The target is the head-tail adaptor protein from Caulobacter.

Target sequence: MRAGQLPERVRFEQRGLDRNGDRLGDWVADPAFETAAGFTWLRGGETAINARLQGVQPVVVRVRISQLLATVTTAFRVVDLATGDVFAIRSRILDRRARVLDFACDTGGTDG

Starting minibinder: QLSPAARLLAQMYRFVHRRKLEDFDEDVREARRSGDREALERLVARFVEDRDMQPDALEAMKAAAREQIEDEEARELMLRVLDEKEARQ

Predicted complex (target, then binder):
């Protein structure tokens, strides 16, 4: 489904600046980084077993590219707005042909 | 050899991004027909530039390159560029 290919809602968050100007502050919930997203959960017996053994559930989060979202890096995290679930971003992949960003994410790396 | 996290990410790269790697292989075959070494270098550089990767993801990308890139020279160049990127991080 075309519009429903991105049926989820997420927010990308980065750490705020601390007193030294470093990104070590609290996560910032900026509405400008909210967007439609599609989740692809990796399946398969070995992948599922390895995810459970590592305490890690891999997911690809796809969003349409925009000027703002092109600035998202692996220092950001993803928040699922429906559930509050948080995902660590392990890589950001620009797909020029599809005009999307694919974020390879997991549940294991964001303090929560 | 790969860490457990890198193996999961390599599987993710393989599963989710197979089309992207097939497109890359096709572009390499076209560059090979041209005989232009600089075209191949530009393709590899762009492929890596389109990716922002944490260390475990970079390790997984190297594993995917070893296993999926068909052209030996393109594969070796990709691995060299990824090694250089890793050294700068």
């Amino acid at each position: 489904m075309r519009a429903g290919q991105l049926p989820e809602r997420v927010r990308f968050e980065q750490r705020g600046l601390d007193r030294n100007g470093d990104r070590l502050g609290d996560w910032v919930a900026d509405p400008a980084f909210e967007t439609a997203a599609g989740f692809t959960w990796l399946r398969g017996g070995e992948t599922a077993i390895n995810a459970r053994l590592q305490g890690v559930q891999p997911v690809v989060v796809r969003v349409r590219i925009s000027q703002l979202l092109a600035t998202v890096t692996t220092a950001f995290r993803v928040v699922d707005l429906a559930t509050g679930d948080v995902f660590a971003i392990r890589s950001r992949i620009l797909d020029r042909r599809a005009r999307v960003l694919d974020f390879a994410c997991d549940t294991g790396g964001t303090d929560g | 050899q790969l860490s457990p996290a890198a193996r999961l990410l390599a599987q993710m790269y393989r599963f989710v991004h197979r089309r992207k790697l097939e497109d890359f292989d096709e572009d390499v075959r076209e560059a090979r027909r041209s005989g232009d070494r600089e075209a191949l270098e530009r393709l590899v550089a762009r492929f890596v530039e389109d990716r922002d990767m944490q260390p475990d993801a970079l390790e997984a990308m190297k594993a995917a390159a070893r296993e999926q890139i068909e052209d030996e020279e393109a594969r070796e160049l990709m691995l060299r560029v990824l090694d250089e990127k890793e050294a700068r991080q």

All structures and changes in binding described here come from computation, not measurement.

## Candidate 1

The binder replacements p.Leu9Ile and p.Asp23Asn are predicted to weaken binding greatly relative to the parent sequence, for now the starting design. In the parent's first helix, Leu9 rests against target Arg90, and Asp23 forms a salt bridge with target Arg97. Neutral asparagine cannot keep that charge pairing, but no reliable complex emerges to show what happens.

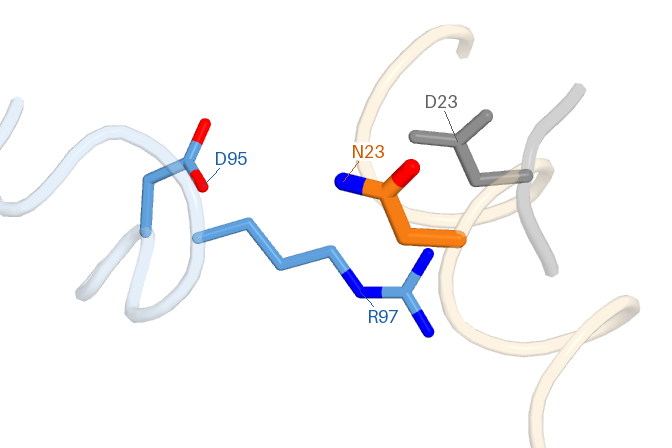
Binder p.Asp23Asn near target Asp95 and Arg97, with the old side chain gray, the new one orange and target residues blue. Dashes in these pictures mark polar contacts in a single prediction; only those that persist from model to model count as bonds in the text.

## Candidate 2

Combining p.Gln11Glu with p.Asp23Asn is expected to reduce affinity sharply. Parent Gln11 only grazes target Glu46, Thr47 and Asn50. The binding pose is again uncertain, and the recurrence of Asn23 suggests that the charge facing target Arg97 matters.

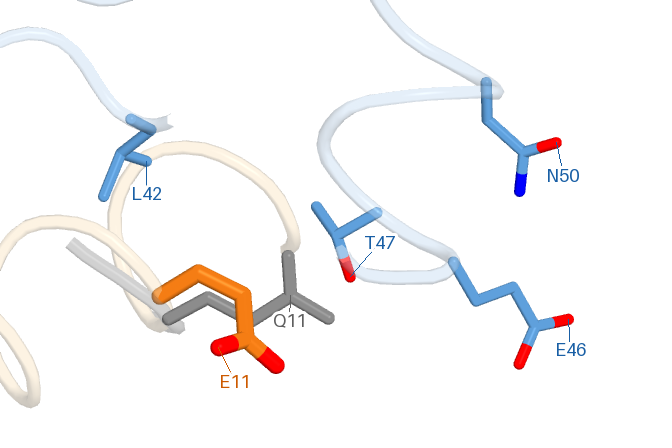
Binder p.Gln11Glu near target Glu46, Thr47 and Asn50.

## Candidate 3

With p.Arg51Phe and p.Gln54Asp, the design underperforms in silico. Phe51, in the binder's strand, keeps the contact with target Ile93. Loop residue Asp54 trades a hydrogen bond to target Arg90 for a salt bridge and leaves target Thr74. Elsewhere, binder Lys20 loses its salt bridges to target Asp95 and Asp102, a possible cost.

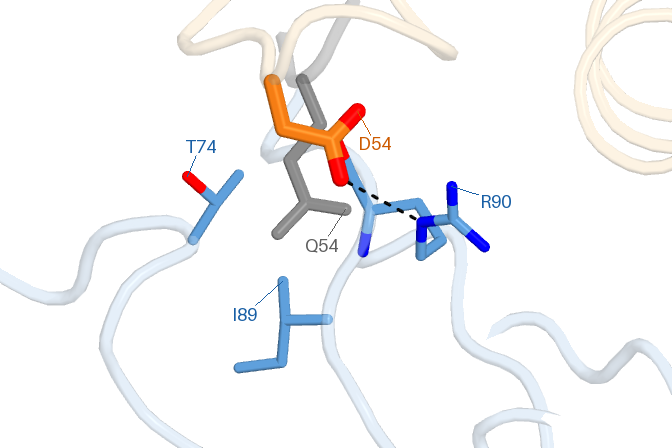
Binder p.Gln54Asp near target Thr74 and Arg90.

## Candidate 4

The pair p.Leu8Tyr and p.Asp27Thr is predicted to weaken binding severely. Parent Leu8 nestles against target Asn50, Ala51 and Gln54, while Asp27 pairs with target Arg97. Tyrosine adds bulk and threonine removes a charge, but without a trustworthy pose neither can be singled out.

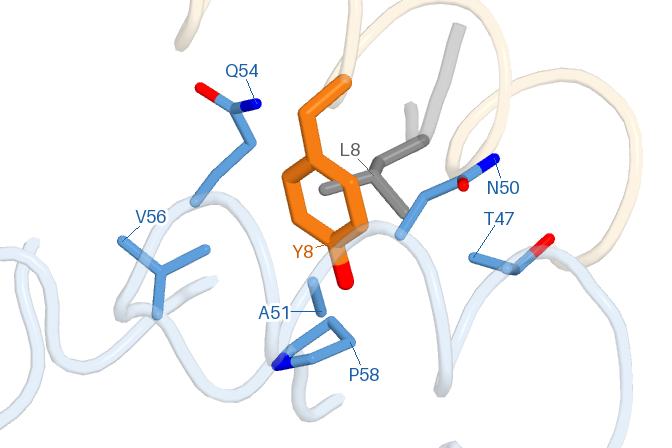
Binder p.Leu8Tyr near target Asn50, Ala51 and Gln54.

## Candidate 5

Introducing p.Asp23Gln and p.Arg46Met is expected to reduce affinity greatly. Methionine removes a positive charge from the binder's second helix beside target Arg96, which should ease repulsion, while glutamine gives up the acid facing target Arg97. The complex cannot be modelled with confidence.

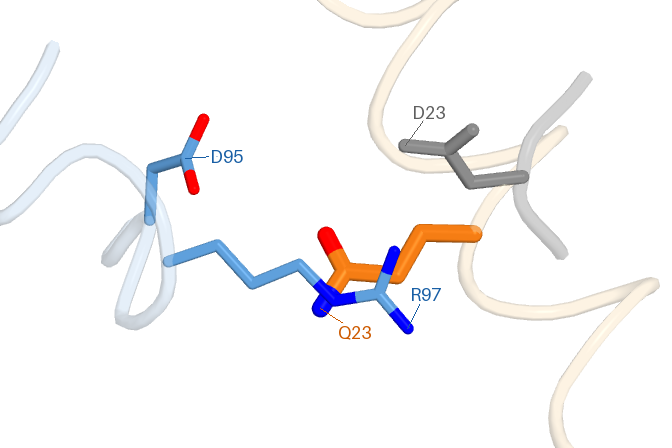
Binder p.Asp23Gln near target Asp95 and Arg97.

## Candidate 6

The replacements p.Arg51Glu and p.Ala57Ile are predicted to weaken binding. Glu51 still touches target Ile93, and the larger Ile57, in the third helix, reaches target Arg90 more fully. As in candidate 3, replacing Arg51 coincides with binder Lys20 losing its salt bridges, so the arginine may support them indirectly.

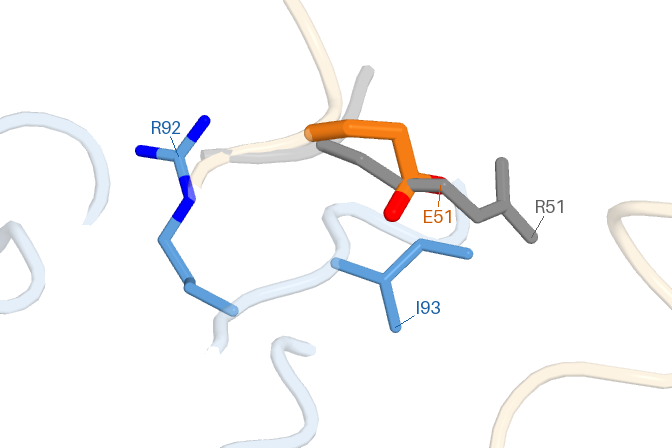
Binder p.Arg51Glu near target Arg92 and Ile93.

## Candidate 7

A design carrying p.Gln54Asp and p.Asp56Gln underperforms in silico. Asp54 swaps a hydrogen bond for a salt bridge with target Arg90 and stays against target Thr74. Gln56 brushes target Arg90, where Asp56 had no lasting contact. These contacts do not explain the decline.

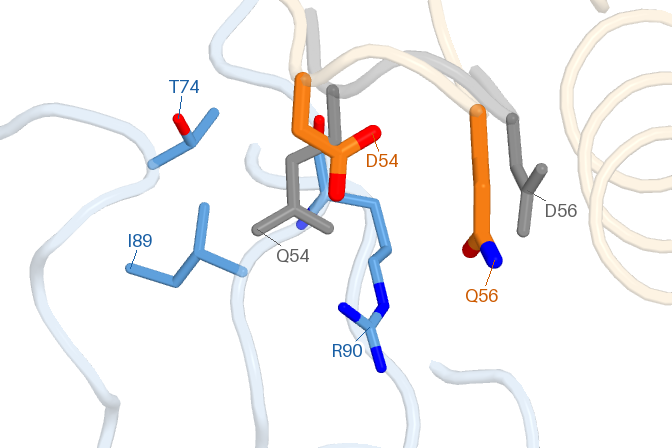
Binder p.Gln54Asp and p.Asp56Gln near target Thr74 and Arg90.

## Candidate 8

Together, p.Lys20Ser and p.Gln54Ser are expected to reduce affinity steeply. Lys20 lay across target Ile93 and bridged to target Asp95 and Asp102; the short, neutral serine does neither. Ser54 keeps its backbone pairing with target Arg90 but loses its packing there and at target Thr74. Both losses may contribute.

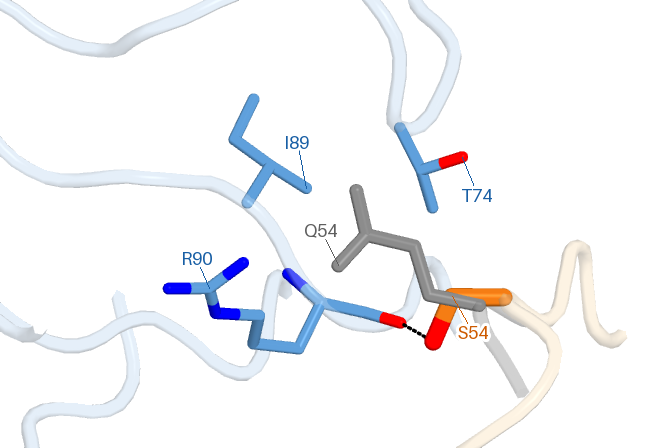
Binder p.Gln54Ser near target Thr74 and Arg90.

## Candidate 9

With p.Asp27Leu and p.Arg46Gly, the design underperforms badly in silico, and its placement on the target is unresolved. Leucine cannot form a salt bridge with target Arg97. Glycine removes the side chain lying against target Arg96 and may also loosen the binder's helix.

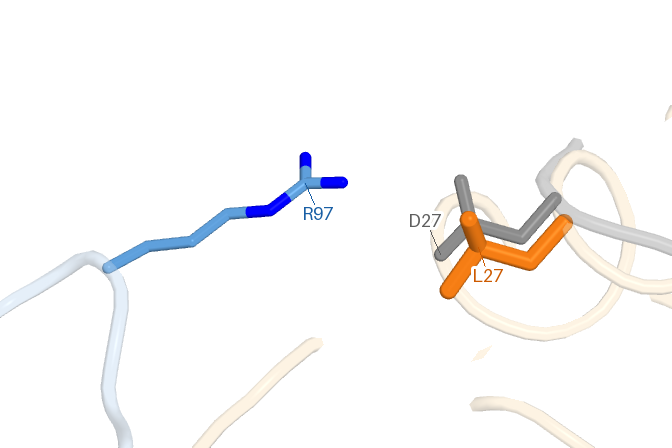
Binder p.Asp27Leu near target Arg97, overlaid on the parent's pose.

## Candidate 10

The combination of p.Asp52Glu and p.Gln54Ser is predicted to weaken binding. The longer Glu52 touches target Thr73 and loses the hydrogen bond to the target's Thr74 backbone, while binder Asp50 packs less closely with target Arg96. Ser54 keeps its packing this time. Backbone pairing with target Arg90 and Arg92 survives, so side-chain fit may be the cause.

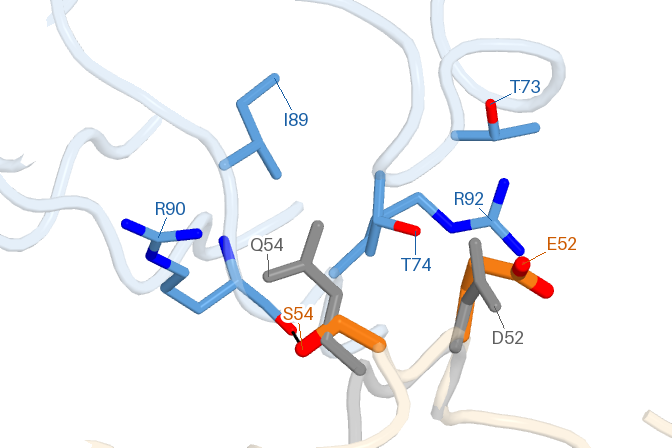
Binder p.Asp52Glu and p.Gln54Ser near target Thr73, Thr74, Arg90 and Arg92.

## Candidate 11

Pairing p.Leu8Thr with p.Arg51Phe is expected to reduce affinity greatly, and no dependable pose results. Phe51 still allowed a defined complex in candidate 3, which casts suspicion on Thr8. It is smaller and more polar than leucine and may cover the target helix around Ala51 poorly.

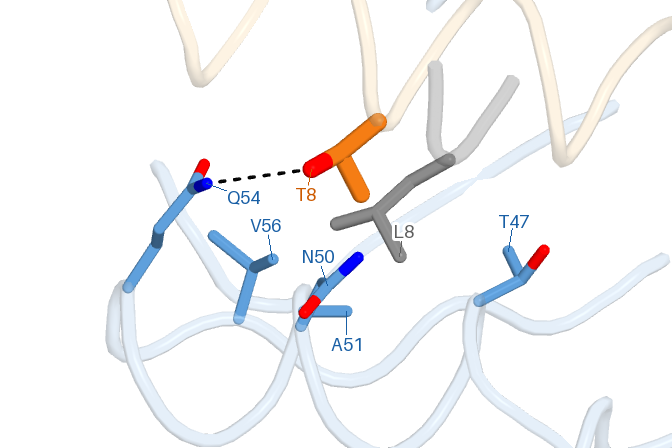
Binder p.Leu8Thr near target Asn50, Ala51 and Gln54.

## Candidate 12

The design with p.Leu8Ile and p.Tyr13Asn underperforms in silico. Ile8 preserves leucine's contacts, consistent with a preference for an aliphatic side chain of this size. Tyr13 hydrogen-bonded to target Ser91 and covered target Ile93, but the shorter Asn13 only skims them. New contacts from binder Met12, Phe15 and Val16 apparently do not compensate.

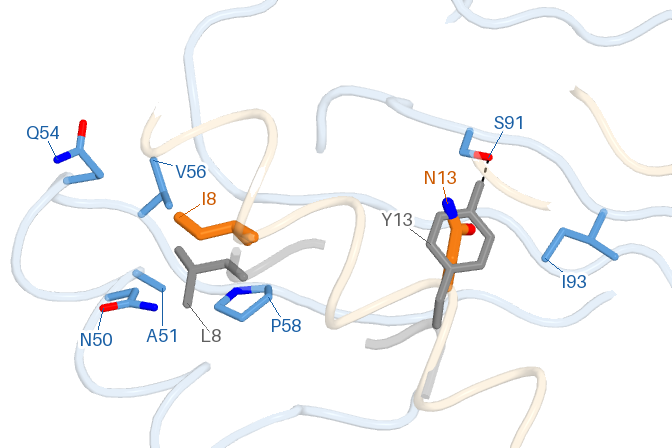
Binder p.Leu8Ile and p.Tyr13Asn near target Ala51, Ser91 and Ile93.

## Candidate 13

Making p.Asp52Asn and p.Asp56Glu is predicted to weaken binding drastically. Parent Asp52 sits against target Arg92 and hydrogen-bonds to the target's Thr74 backbone, while Asp56 makes no stable contact. Both replacements are chemically modest, and with no credible pose the size of the drop is unexplained.

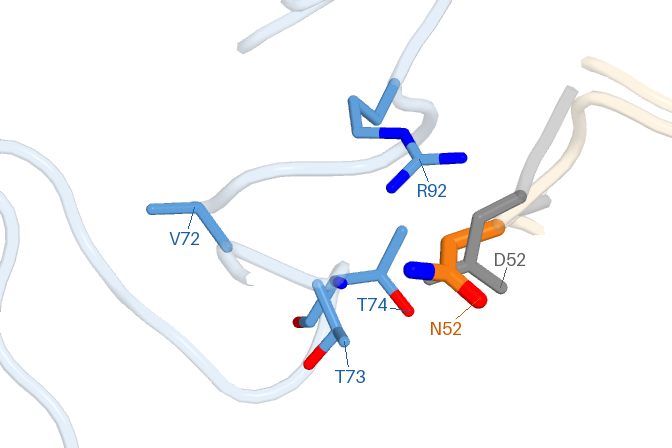
Binder p.Asp52Asn near target Thr74 and Arg92, overlaid on the parent's pose.

## Candidate 14

The replacements p.Gln11Glu and p.Asp52Val are expected to enhance affinity greatly, and both enter the parent sequence. Where Gln11 made only glancing contact, Glu11 settles against target Gly45 and Thr47, hydrogen-bonding to Thr47 and to the backbone of Thr47 and Ala48. A carboxylate suits the exposed backbone amides at the start of a helix like this one. Binder Leu8 also gains contact with target Ala48 and Pro58.

Val52 gives up the hydrogen bond to target Thr74 but stays paired with target Arg92, and its branched side chain may stabilize the strand. Neither replacement is isolated, although the result points further to Asn23 as the liability in candidate 2.

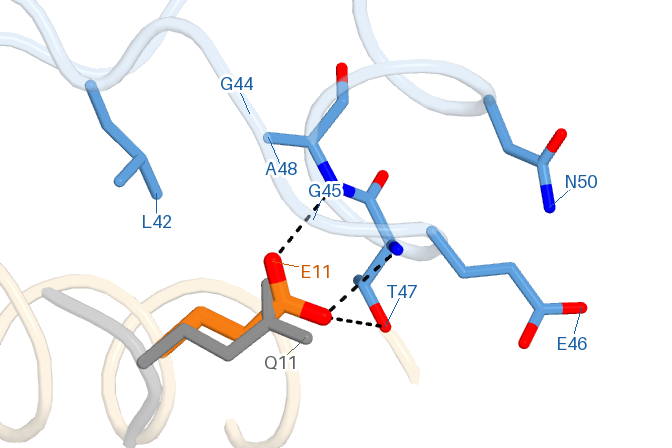
Binder p.Gln11Glu near target Gly45, Thr47 and Ala48.

## Candidate 15

Against the new parent sequence, p.Tyr13Phe with p.Asp23Asn underperforms heavily in silico. Phe13 lies against target Ser91 and Ile93 but lacks the hydroxyl that bonded to Ser91. Asn23 loses the salt bridge and scarcely reaches target Arg97, matching the earlier suspicion about this charge.

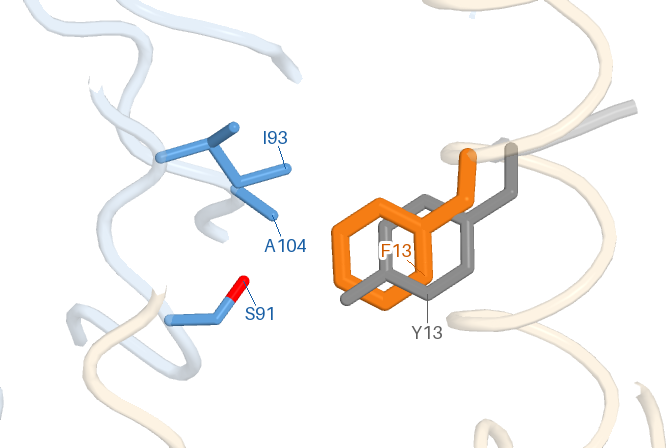
Binder p.Tyr13Phe near target Ser91 and Ile93.

## Candidate 16

Adding p.Met12Glu and p.Gln54Asp is predicted to strengthen binding, and both are carried forward. Glu12 retains methionine's contacts with target Val60 and Ala104 but not Pro58 or Val59. Binder Glu11 gains target Leu42 while losing a hydrogen bond to target Thr47, and binder His17 regains target Ile93.

Asp54 adds a salt bridge to target Arg90, but it did so in candidates 3 and 7 too, so its value may depend on context. The contacts do not show why an acid is tolerated on the nonpolar patch facing position 12.

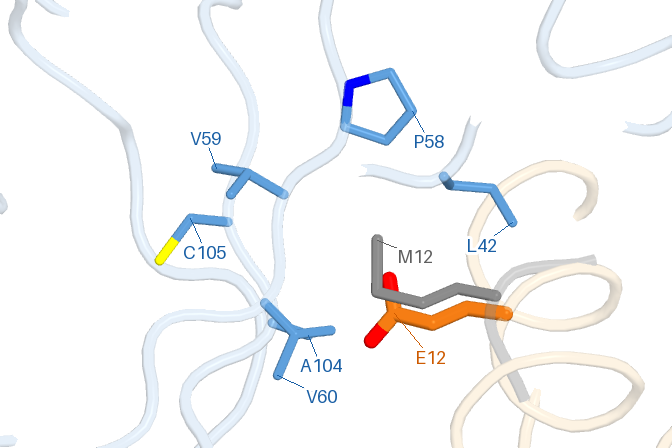
Binder p.Met12Glu near target Pro58, Val60 and Ala104.

## Candidate 17

Applying p.Glu12Gln and p.Asp23His to the updated parent sequence is expected to reduce affinity sharply. Gln12 shifts from target Val60 and Ala104 to Pro58. His23 touches target Arg97 without a salt bridge, which plausibly contributes, as every loss of this acid has accompanied a large predicted drop.

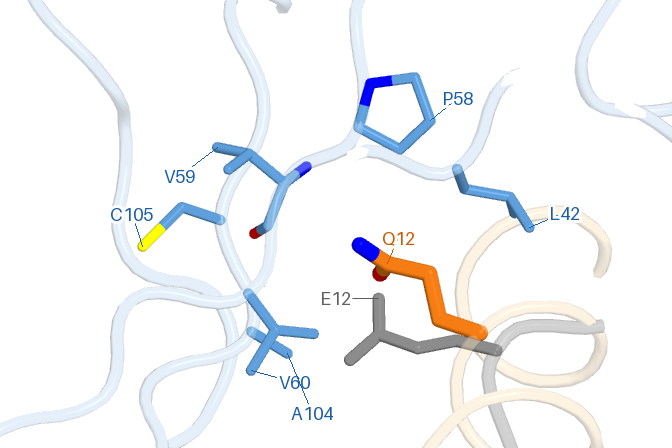
Binder p.Glu12Gln near target Pro58, Val60 and Ala104.

## Final design

Candidate 16 is the best overall, carrying p.Gln11Glu, p.Met12Glu, p.Asp52Val and p.Gln54Asp. It far outperforms the starting design in silico, with a confidently modelled interface.

Final sequence: QLSPAARLLAEEYRFVHRRKLEDFDEDVREARRSGDREALERLVARFVEDRVMDPDALEAMKAAAREQIEDEEARELMLRVLDEKEARQ

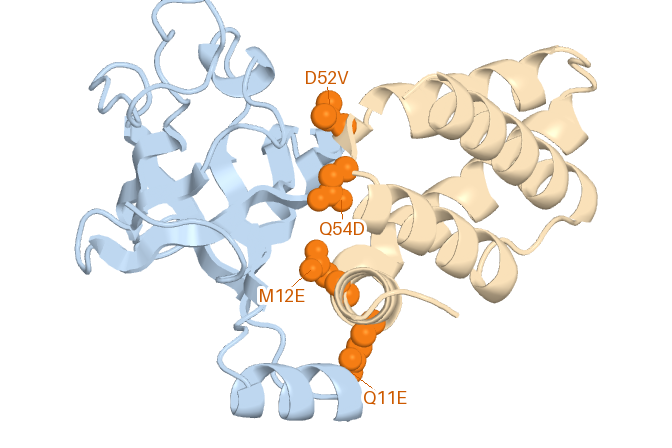
The final complex, with the target pale blue, the binder pale orange and side chains that differ from the start as orange spheres.

## What the predictions favor

Replacements always came in pairs, so preferences at single positions are inferences. Along the binder's first helix, the predictions favor aliphatic Leu8 against target Ala51 and Pro58, and Glu11 at the target's Thr47–Ala48 backbone. Glu12, Phe15, Val16 and His17 cover the surface around target Leu42, Val60, Ile93 and Ala104. Lys20 supplies a long, positive side chain for target Asp95 and Asp102, while acidic Asp23 and Asp27 meet target Arg97.

Binder positions 50, 52 and 54 pair through their backbones with target Leu94, Arg92 and Arg90. The favored arrangement has Val52 between Asp50 and Asp54, acids that bridge to target Arg96 and Arg90, with Arg51 retained.

The predictions most consistently disfavor neutralizing Asp23. Removing the charge at 20 or 27, putting tyrosine or threonine at 8, replacing Tyr13 or Arg51, and placing asparagine or glutamate at 52 also accompany weaker predicted binding.